# Designing a minibinder for an ACT domain-containing protein

A tryptophan, with its broad double ring, sits in a loop just before one of the target's β-strands. It marks the site on this ACT domain-containing protein where a 63-residue minibinder is modelled.

Target sequence: MQFELRPLEGRFVVERAKSPADVDQDTWLALVRAPEGLTVIRRATPTDPDATERWSALYGGDTPHALDLPGVLARLLTPLAEAGVPVFVASTYDADVILVPEAQLTAAGQALGEAGVTVTSPAQESGTPPDATACGRPAPDAPPW

Starting binder: SRFPRFDRRNPQELLELAEELGNAPVVALNIRGRVFAEVYDPEDNTVYAYRDGRLVARFRLRQ

Predicted starting complex, target first:
């Protein structure tokens, strides 16, 4: 069984929303409502403060049902945890997204690759320099939802 | 029905449904304009799955 993750274009921020009205229809990637509140993951915009952590989103492919098998999610998350890469995970019946800090995307890809998970690199345009400030405040050491 | 269609471009409709269900847990993803969502209804212990605003599956969880 082979697993492939694709980076989604753009950089993302994770924030807590006070109400559904605060969700921006044009930028949202993921919404998680849980007892602790409503979490919104959305594309970063130029007005977002540089200090806010930026995340890269890895998409679990267009082939559904991979994560409804026992142990599939653990197979993805264990190498990331062993490499010390923080994660947010949002999963549904049809689709899965794993977020890692943008500054740790290369390390995440290496850890996943060593565990047999291919992270594709669809963009070969490197005209935008790496963001040297992506190592801002560390992401919270929070567990998944 | 308790699980109507919603406009995939307007996730507030899904979140409002969740509030009507007693703040039911929700996960929704917007992947390149395709919307996948799940709502858990504690009254029947069932997850209702949506694709692009249409209910497409339901899964009763084990006790």
């Amino acid at each position: 069984m082979q697993f492939e993750l694709r980076p989604l274009e753009g950089r993302f921020v994770v924030e807590r929303a006070k109400s559904p009205a605060d969700v921006d229809q044009d930028t949202w990637l993921a919404l998680v409502r849980a007892p602790e509140g409503l979490t919104v993951i959305r594309r970063a915009t130029p007005t977002d403060p540089d200090a806010t952590e930026r995340w890269s989103a890895l998409y679990g492919g267009d082939t559904p049902h991979a994560l409804d098998l026992p142990g599939v999610l653990a197979r993805l998350l264990t190498p990331l945890a062993e490499a010390g890469v923080p994660v947010f995970v949002a999963s549904t019946y049809d689709a899965d997204v794993i977020l890692v800090p943008e500054a740790q995307l290369t390390a995440a890809g290496q850890a996943l690759g060593e565990a047999g998970v291919t992270v594709t690199s669809p963009a070969q345009e490197s005209g935008t320099p790496p963001d040297a400030t992506a190592c801002g405040r560390p992401a919270p050491d929070a567990p998944p939802w | 029905s308790r699980f109507p269609r919603f406009d995939r471009r307007n996730p507030q409709e899904l979140l409002e449904l969740a509030e009507e269900l007693g703040n039911a847990p929700v996960v929704a993803l917007n992947i390149r304009g395709r919307v996948f969502a799940e709502v858990y209804d504690p009254e029947d212990n069932t997850v209702y799955a949506y694709r692009d605003g249409r209910l497409v599956a339901r899964f009763r969880l084990r006790q």

All structures and binding effects here come from computer modelling, not measurement. Each trial makes one or more swaps in the template, the best binder so far. Swapped residues always belong to the binder.

## 1. Position 28

Ala28, in the binder's first strand, packs against the target's Trp28 and Leu31 and pairs with the latter's backbone. Does Ala28→Met deserve priority?

Yes, predicted binding rises, and this becomes the template. Methionine keeps the same partners, and the binder's Glu16 now meets the target's Pro20. The longer, flexible side chain probably covers the hydrophobic patch more fully.

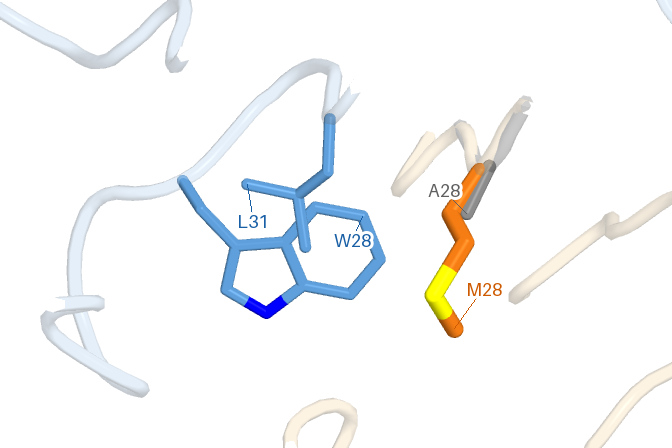
Ala28→Met beside Trp28 and Leu31, with the old side chain gray, the new one orange and target residues blue. In every panel, a dashed line is a polar contact in that particular model; only those that persist from model to model count as bonds in the text.

## 2. Positions 9, 12 and 36

Loop residue Arg9 and helix residue Gln12 hydrogen-bond to the target's Gln25, and Gln12 also contacts its Pro20 and Val23 backbone. Phe36, in the second strand, rests on the target's Thr92, Asp94 and Ala95. Are Arg9→Pro, Gln12→Ile and Phe36→Tyr worth keeping?

No, predicted binding declines sharply. Tyr36 keeps the old contacts, but Pro9 has no steady partner and Ile12 only packs. The lost hydrogen bonds are a plausible cause.

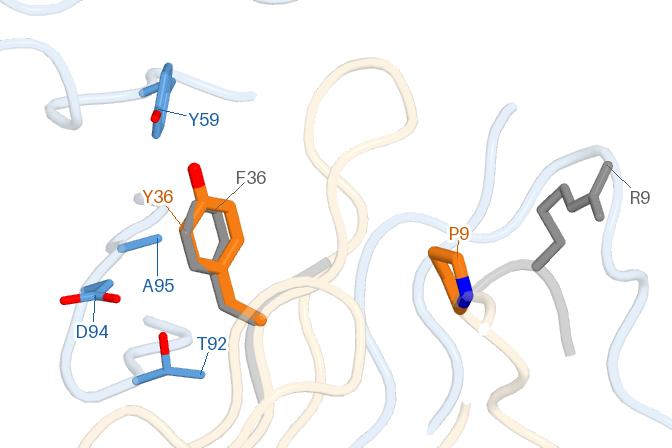
Phe36→Tyr and Arg9→Pro, with the old binder laid onto the new pose and target Tyr59, Thr92, Asp94 and Ala95 drawn.

## 3. Positions 25, 38 and 59

Among the binder's strands, Pro25 grazes the target's Arg33, Glu38 packs on its Thr92 and Tyr93 and hydrogen-bonds to the Tyr93 backbone, and Phe59 also leans on Tyr93. With Pro25→Arg, Glu38→Asp and Phe59→Arg, is the binder expected to hold less or more tightly?

More tightly, in the model, and all three enter the template. Asp38 keeps glutamate's contacts, Arg25 brushes the target's Arg33 to Pro35, and Arg59 barely reaches its Asp68. The binder's Arg32 gains contact with the target's Trp145, and its Ala49 with Tyr93. No single swap can be credited.

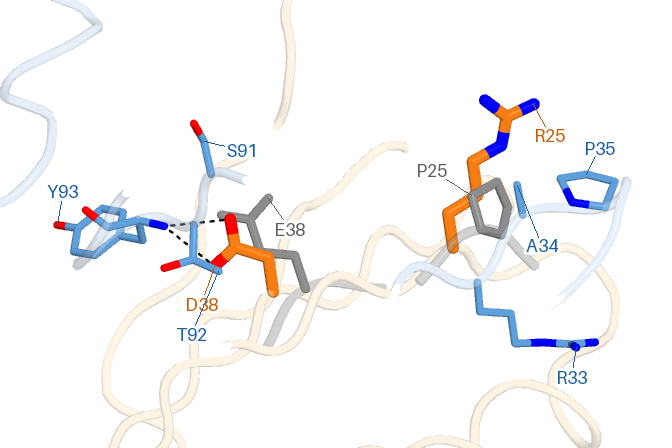
Glu38→Asp and Pro25→Arg with target Arg33 to Pro35 and Ser91 to Tyr93.

## 4. Position 51

Arg51, in the third strand, forms a salt bridge with the target's Asp94. Does Arg51→Met leave predicted binding better or worse?

Neither, so the template stands. Methionine packs against Asp94 without pairing charges, which suggests that the salt bridge adds little.

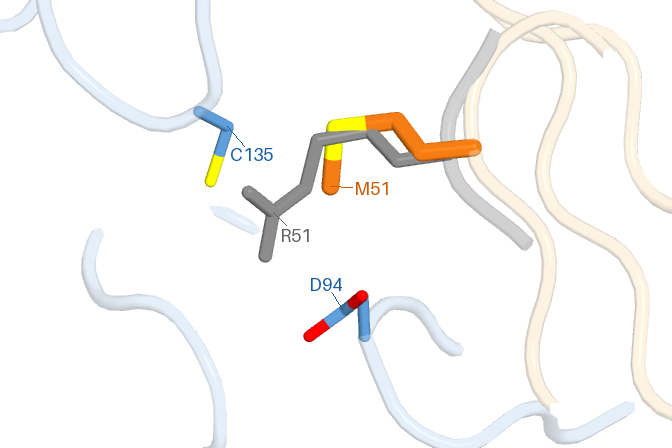
Arg51→Met with target Asp94 and Cys135.

## 5. Positions 25, 28 and 51

Arg25 skims the target's Arg33 to Pro35, Met28 covers its Trp28 and Leu31, and Arg51 pairs with its Asp94. How does predicted binding shift, if at all, with Arg25→Glu, Met28→Leu and Arg51→Pro?

It shifts far downward. Leu28 retains methionine's partners, Glu25 packs on Pro35, and Pro51 hardly touches Asp94. Proline may distort the third strand, or branched leucine may fit less well, but this trial cannot separate the causes.

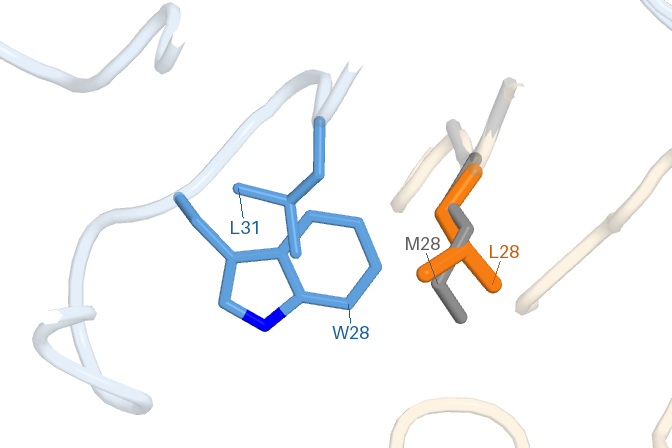
Met28→Leu against target Trp28 and Leu31.

## 6. Positions 30, 35 and 38

Asn30, in the first strand, hydrogen-bonds to the backbones of the target's Trp28 and Leu29. Val35 touches that tryptophan, and Asp38 bonds to the target's Tyr93 backbone. Should Asn30→Ile, Val35→Ile and Asp38→His be a priority?

No, predicted binding falls steeply. Both isoleucines pack on Trp28, but Ile30 cannot make asparagine's side-chain hydrogen bond, and His38 loses Tyr93 altogether. The missing polar contacts may explain the fall.

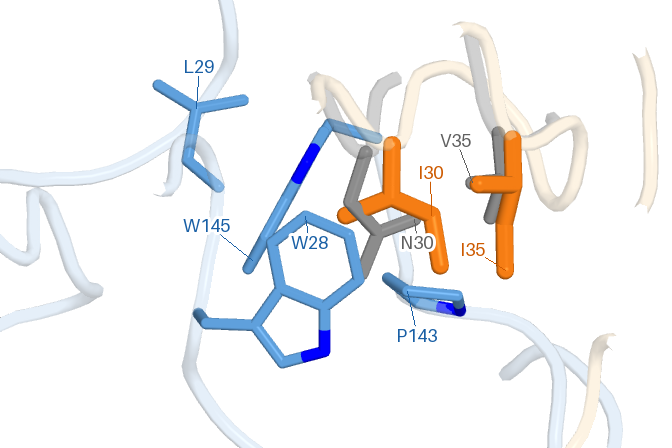
Asn30→Ile and Val35→Ile with target Trp28, Leu29, Pro143 and Trp145.

## 7. Position 12

Gln12 packs on the target's Pro20 and Gln25 and hydrogen-bonds to its Val23 backbone. Would Gln12→Ile be worth adopting alone?

No, predicted binding declines. Isoleucine touches only Pro20. This target loop offers a backbone partner that suits an amide, and a hydrocarbon side chain probably leaves it unsatisfied.

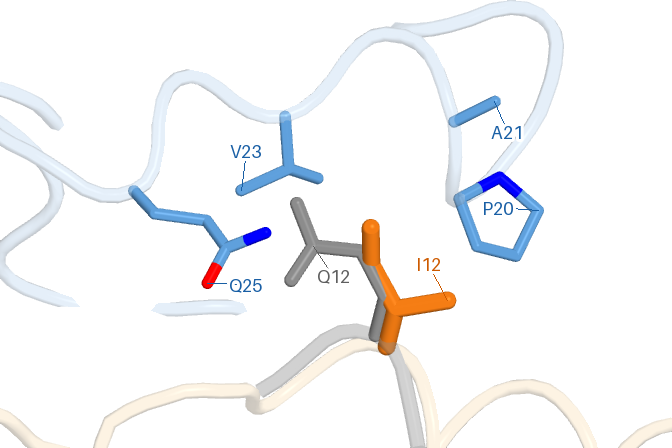
Gln12→Ile with target Pro20, Ala21, Val23 and Gln25.

## 8. Position 15

Leu15, in the helix, sits against the target's Pro20 and Leu38. Is the Leu15→Met variant predicted to bind less or more avidly?

Less avidly, by the model's estimate. Methionine reaches further, adding the target's Leu31 and Arg33, but the binder's Gln12 moves its hydrogen bond from Val23 to Pro20, and Glu16 leaves Pro20. The longer side chain may nudge the helix out of place.

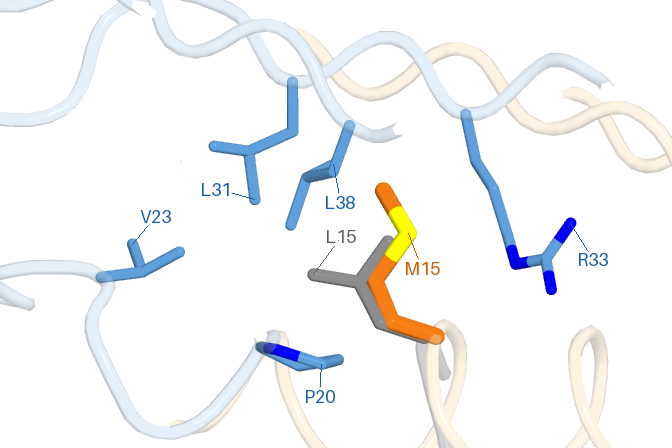
Leu15→Met among target Pro20, Val23, Leu31, Arg33 and Leu38.

## 9. Positions 26, 28 and 30

Along the first strand, Val26 contacts the target's Arg33, Met28 its Trp28 and Leu31, and Asn30 its Trp28 and Leu29. Do Val26→Trp, Met28→Trp and Asn30→Ile make predicted binding better or worse?

Far worse. Backbone pairing survives, and the new Trp26 reaches the target's Leu31 and Leu38, but position 28 stops packing on Leu31 and Asn30's side-chain bond is gone. The binder's Gln12 and Leu15 also lose contacts, so the large rings may be crowding the helix away.

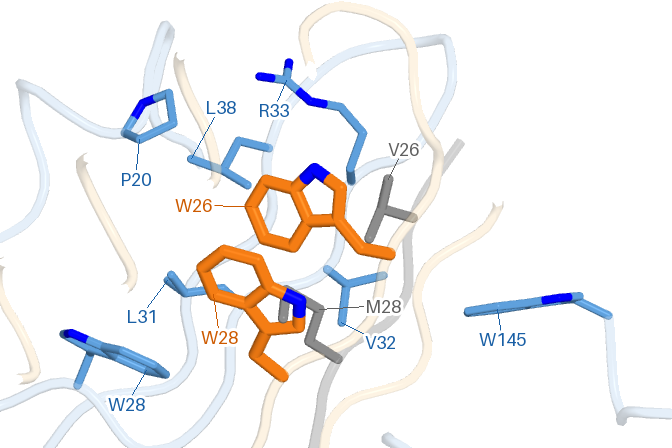
Val26→Trp and Met28→Trp with target Pro20, Trp28, Leu31, Arg33 and Leu38.

## 10. Position 11

Pro11, at the start of the helix, packs on the target's Trp28 and Leu31. Which way does predicted binding move with Pro11→Val?

Sharply downward. Valine has the same partners and the preceding binder loop even gains hydrogen bonds, so the contacts do not explain the loss. Proline's rigid ring may help start the helix and fit snugly against the tryptophan.

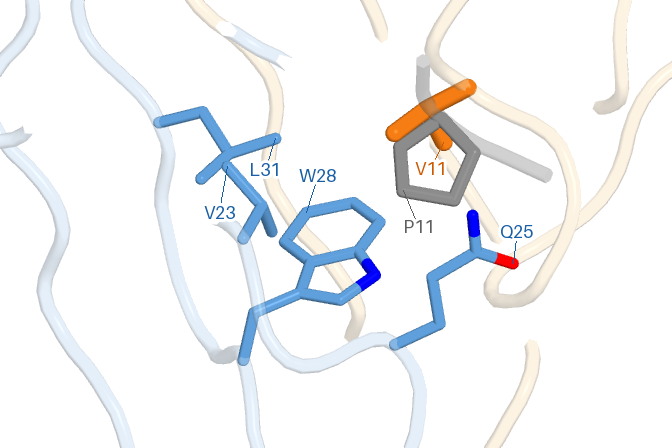
Pro11→Val with target Val23, Gln25, Trp28 and Leu31.

## 11. Position 51

Arg51 pairs its charge with the target's Asp94. Should Arg51→Tyr be prioritized?

There is no particular reason to, as predicted binding is about unchanged and the template stays. Tyrosine finds no steady partner, which again suggests that the salt bridge is dispensable.

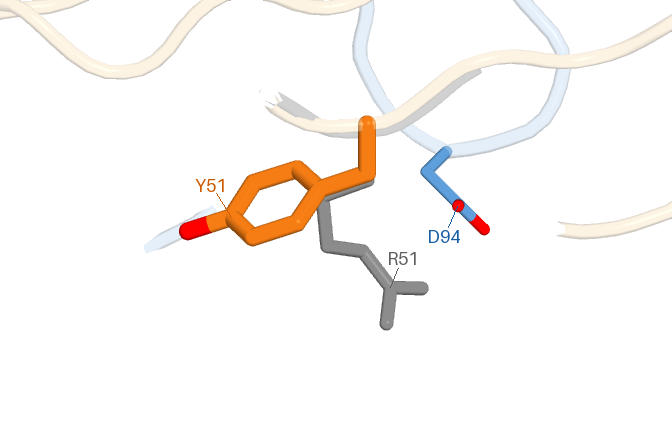
Arg51→Tyr near target Asp94.

## 12. Positions 28, 35 and 38

Met28 pairs with the target's Leu31 and, like Val35, packs on its Trp28, while Asp38 holds its Thr92 and Tyr93. Would Met28→Pro, Val35→Ser and Asp38→Glu be worth keeping?

No, predicted binding declines severely, and the model cannot place the binder reliably. New contacts are therefore unknown. Proline is a likely suspect because it lacks the backbone NH used in strand pairing, though serine also removes hydrophobic surface.

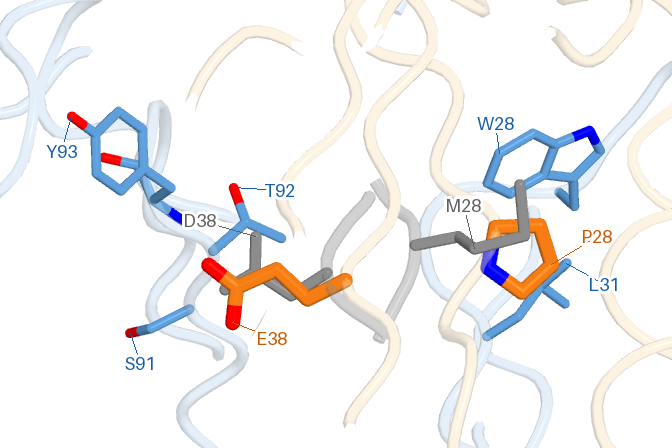
Asp38→Glu and Met28→Pro laid onto the earlier design's pose, with target Trp28, Leu31 and Ser91 to Tyr93.

## 13. Position 36

Phe36 lies on the target's Thr92, Asp94 and Ala95. With Phe36→Tyr alone, is the expected grip looser or tighter?

Predicted binding is about equal, and the template keeps phenylalanine. Tyrosine's ring meets the same residues, and its hydroxyl seems merely tolerated. This points to the other swaps as the source of the loss in trial 2.

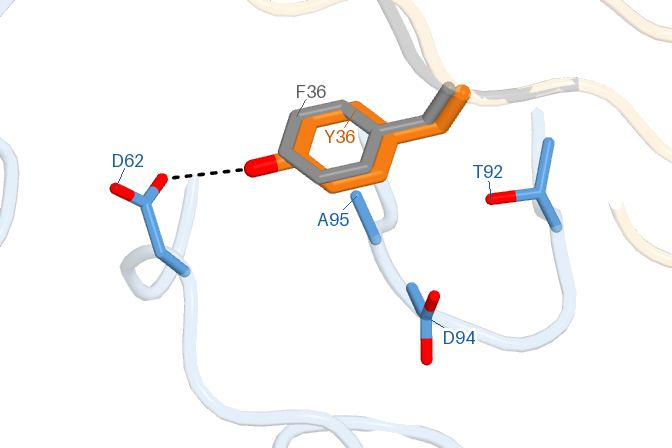
Phe36→Tyr with target Asp62, Thr92, Asp94 and Ala95.

## 14. Positions 30, 32 and 38

Asn30 bonds to the target's Trp28 and Leu29, loop residue Arg32 packs and hydrogen-bonds with its Trp145, and Asp38 bonds to its Tyr93. Do Asn30→Pro, Arg32→Asp and Asp38→Glu leave predicted binding better or worse?

Much worse, with no trustworthy model of the complex. As in trial 12, a proline lands where the strands pair and may break that pairing, although the other swaps could contribute.

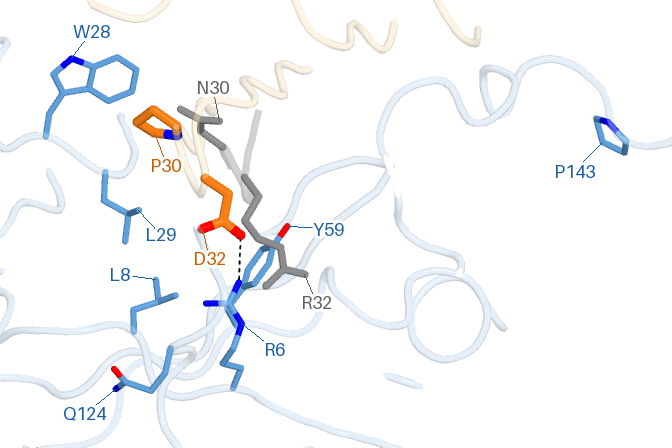
Asn30→Pro and Arg32→Asp with target Arg6, Leu8, Trp28, Leu29 and Tyr59.

## 15. Position 18

Ala18, in the helix, packs on the target's Arg33. How does Ala18→Tyr shift predicted binding?

It drops a long way. Tyrosine still touches Arg33, but the binder's Val26 no longer packs there. The ring probably takes too much room where the binder's helix and strand meet this arginine.

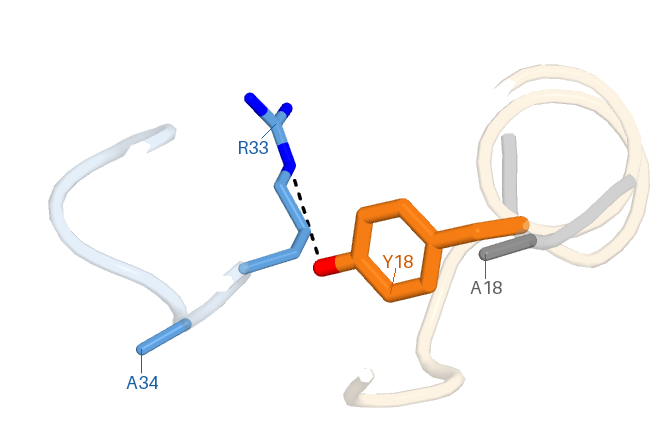
Ala18→Tyr beside target Arg33 and Ala34.

## 16. Position 32

Arg32 rests on the target's final residue, Trp145, with a hydrogen bond between their backbones. Does Arg32→Trp merit priority?

Not particularly, since predicted binding holds level, and the template is unchanged. Tryptophan gives up Trp145 and packs on the target's Leu8, Tyr59 and Ala123. The new packing may offset the loss, or the contact with the target's tail may matter little.

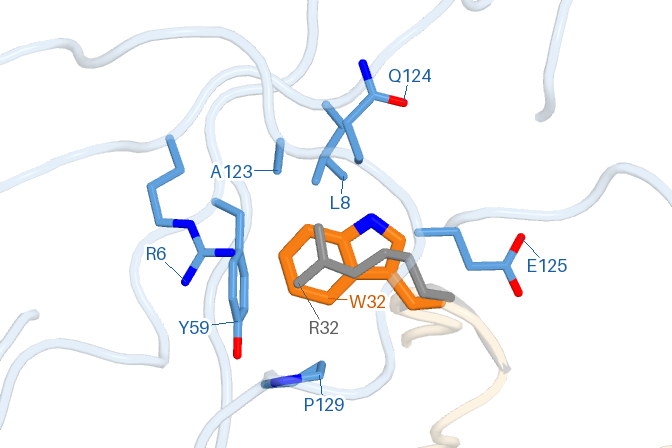
Arg32→Trp, with the old binder laid onto the new pose and target Arg6, Leu8, Tyr59 and Ala123 drawn.

## 17. Positions 24, 32 and 51

Loop residue Ala24 grazes the target's Arg33, Arg32 contacts its Trp145, and Arg51 pairs with its Asp94. Are Ala24→Tyr, Arg32→Val and Arg51→Tyr worth adopting?

No, predicted binding declines. Tyr24 gains a backbone hydrogen bond to Arg33, while Val32 and Tyr51 only brush the target's Leu8 and Pro140, respectively. Arg51→Tyr was neutral alone, so suspicion falls on the other swaps or the combination.

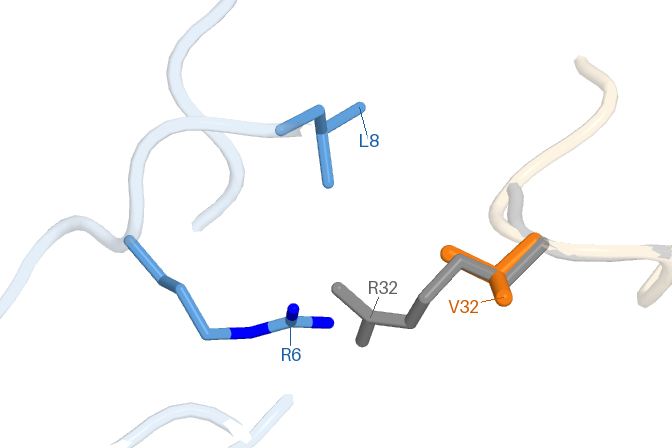
Arg32→Val, with the old binder laid onto the new pose and target Arg6 and Leu8 drawn.

## 18. Position 26

Val26 packs on the target's Arg33 and pairs with its backbone. Is Val26→Ala expected to bind less or more avidly?

Less avidly, in the prediction. The backbone bond remains, but the packing disappears. Valine probably helps both by covering the hydrocarbon part of the arginine and by favoring a strand conformation.

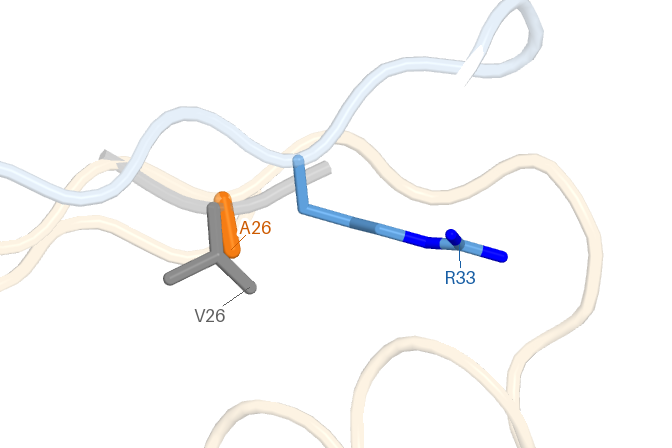
Val26→Ala beside target Arg33.

## 19. Position 19

Glu19, in the helix, packs on the target's Pro20 and Arg33. Does Glu19→Asp make predicted binding better or worse?

Neither, so the swap is not carried forward. The shorter acid loses Pro20 and forms a salt bridge with Arg33, apparently an even exchange.

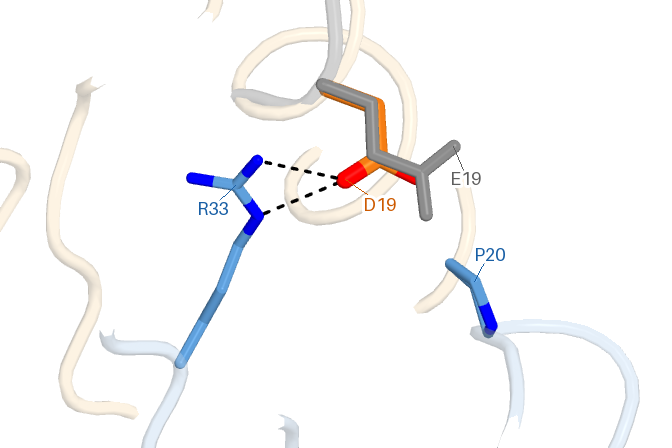
Glu19→Asp with target Pro20 and Arg33.

## What the target wants

The best design is the template from trial 3, carrying Ala28→Met, Pro25→Arg, Glu38→Asp and Phe59→Arg. It is predicted to bind far better than the starting binder, with a confidently modelled interface.

Final binder: SRFPRFDRRNPQELLELAEELGNARVVMLNIRGRVFADVYDPEDNTVYAYRDGRLVARRRLRQ

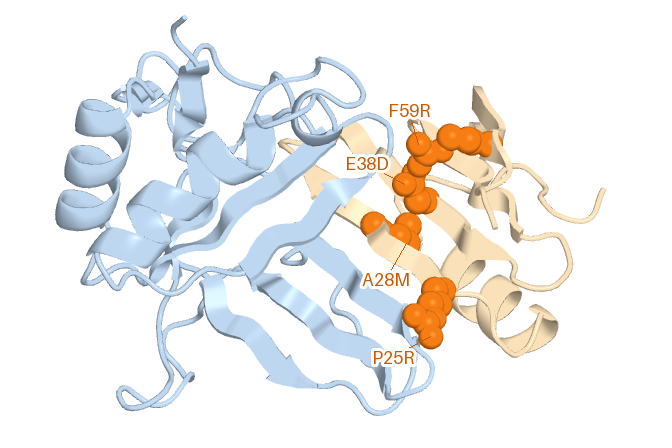
The final complex, with the target pale blue, the binder pale orange and side chains that differ from the start as orange spheres.

The predictions favor an intact first strand, with binder positions 26, 28 and 30 pairing with the target's Arg33, Leu31 and Leu29. They prefer valine to alanine at 26, and methionine to alanine at 28, over the target's Trp28. The binder's Leu29 and Ile31 add hydrophobic packing, though neither was varied. In the helix, they favor rigid Pro11, hydrogen-bonding Gln12, Leu15 and a small residue at 18.

On less direct evidence, they favor Asn30 and Asp38, whose side chains bond to the target's backbone. Either phenylalanine or tyrosine suits 36, either acid suits 19, and positions 32 and 51 tolerate some uncharged replacements.

The predictions argue against extra bulk at 18 and a hydrophobic replacement for Gln12. From combined swaps only, they also warn against prolines within the paired strand and large rings at 26 and 28. Throughout, they favor a close fit and preserved backbone bonding over simply touching more of the target.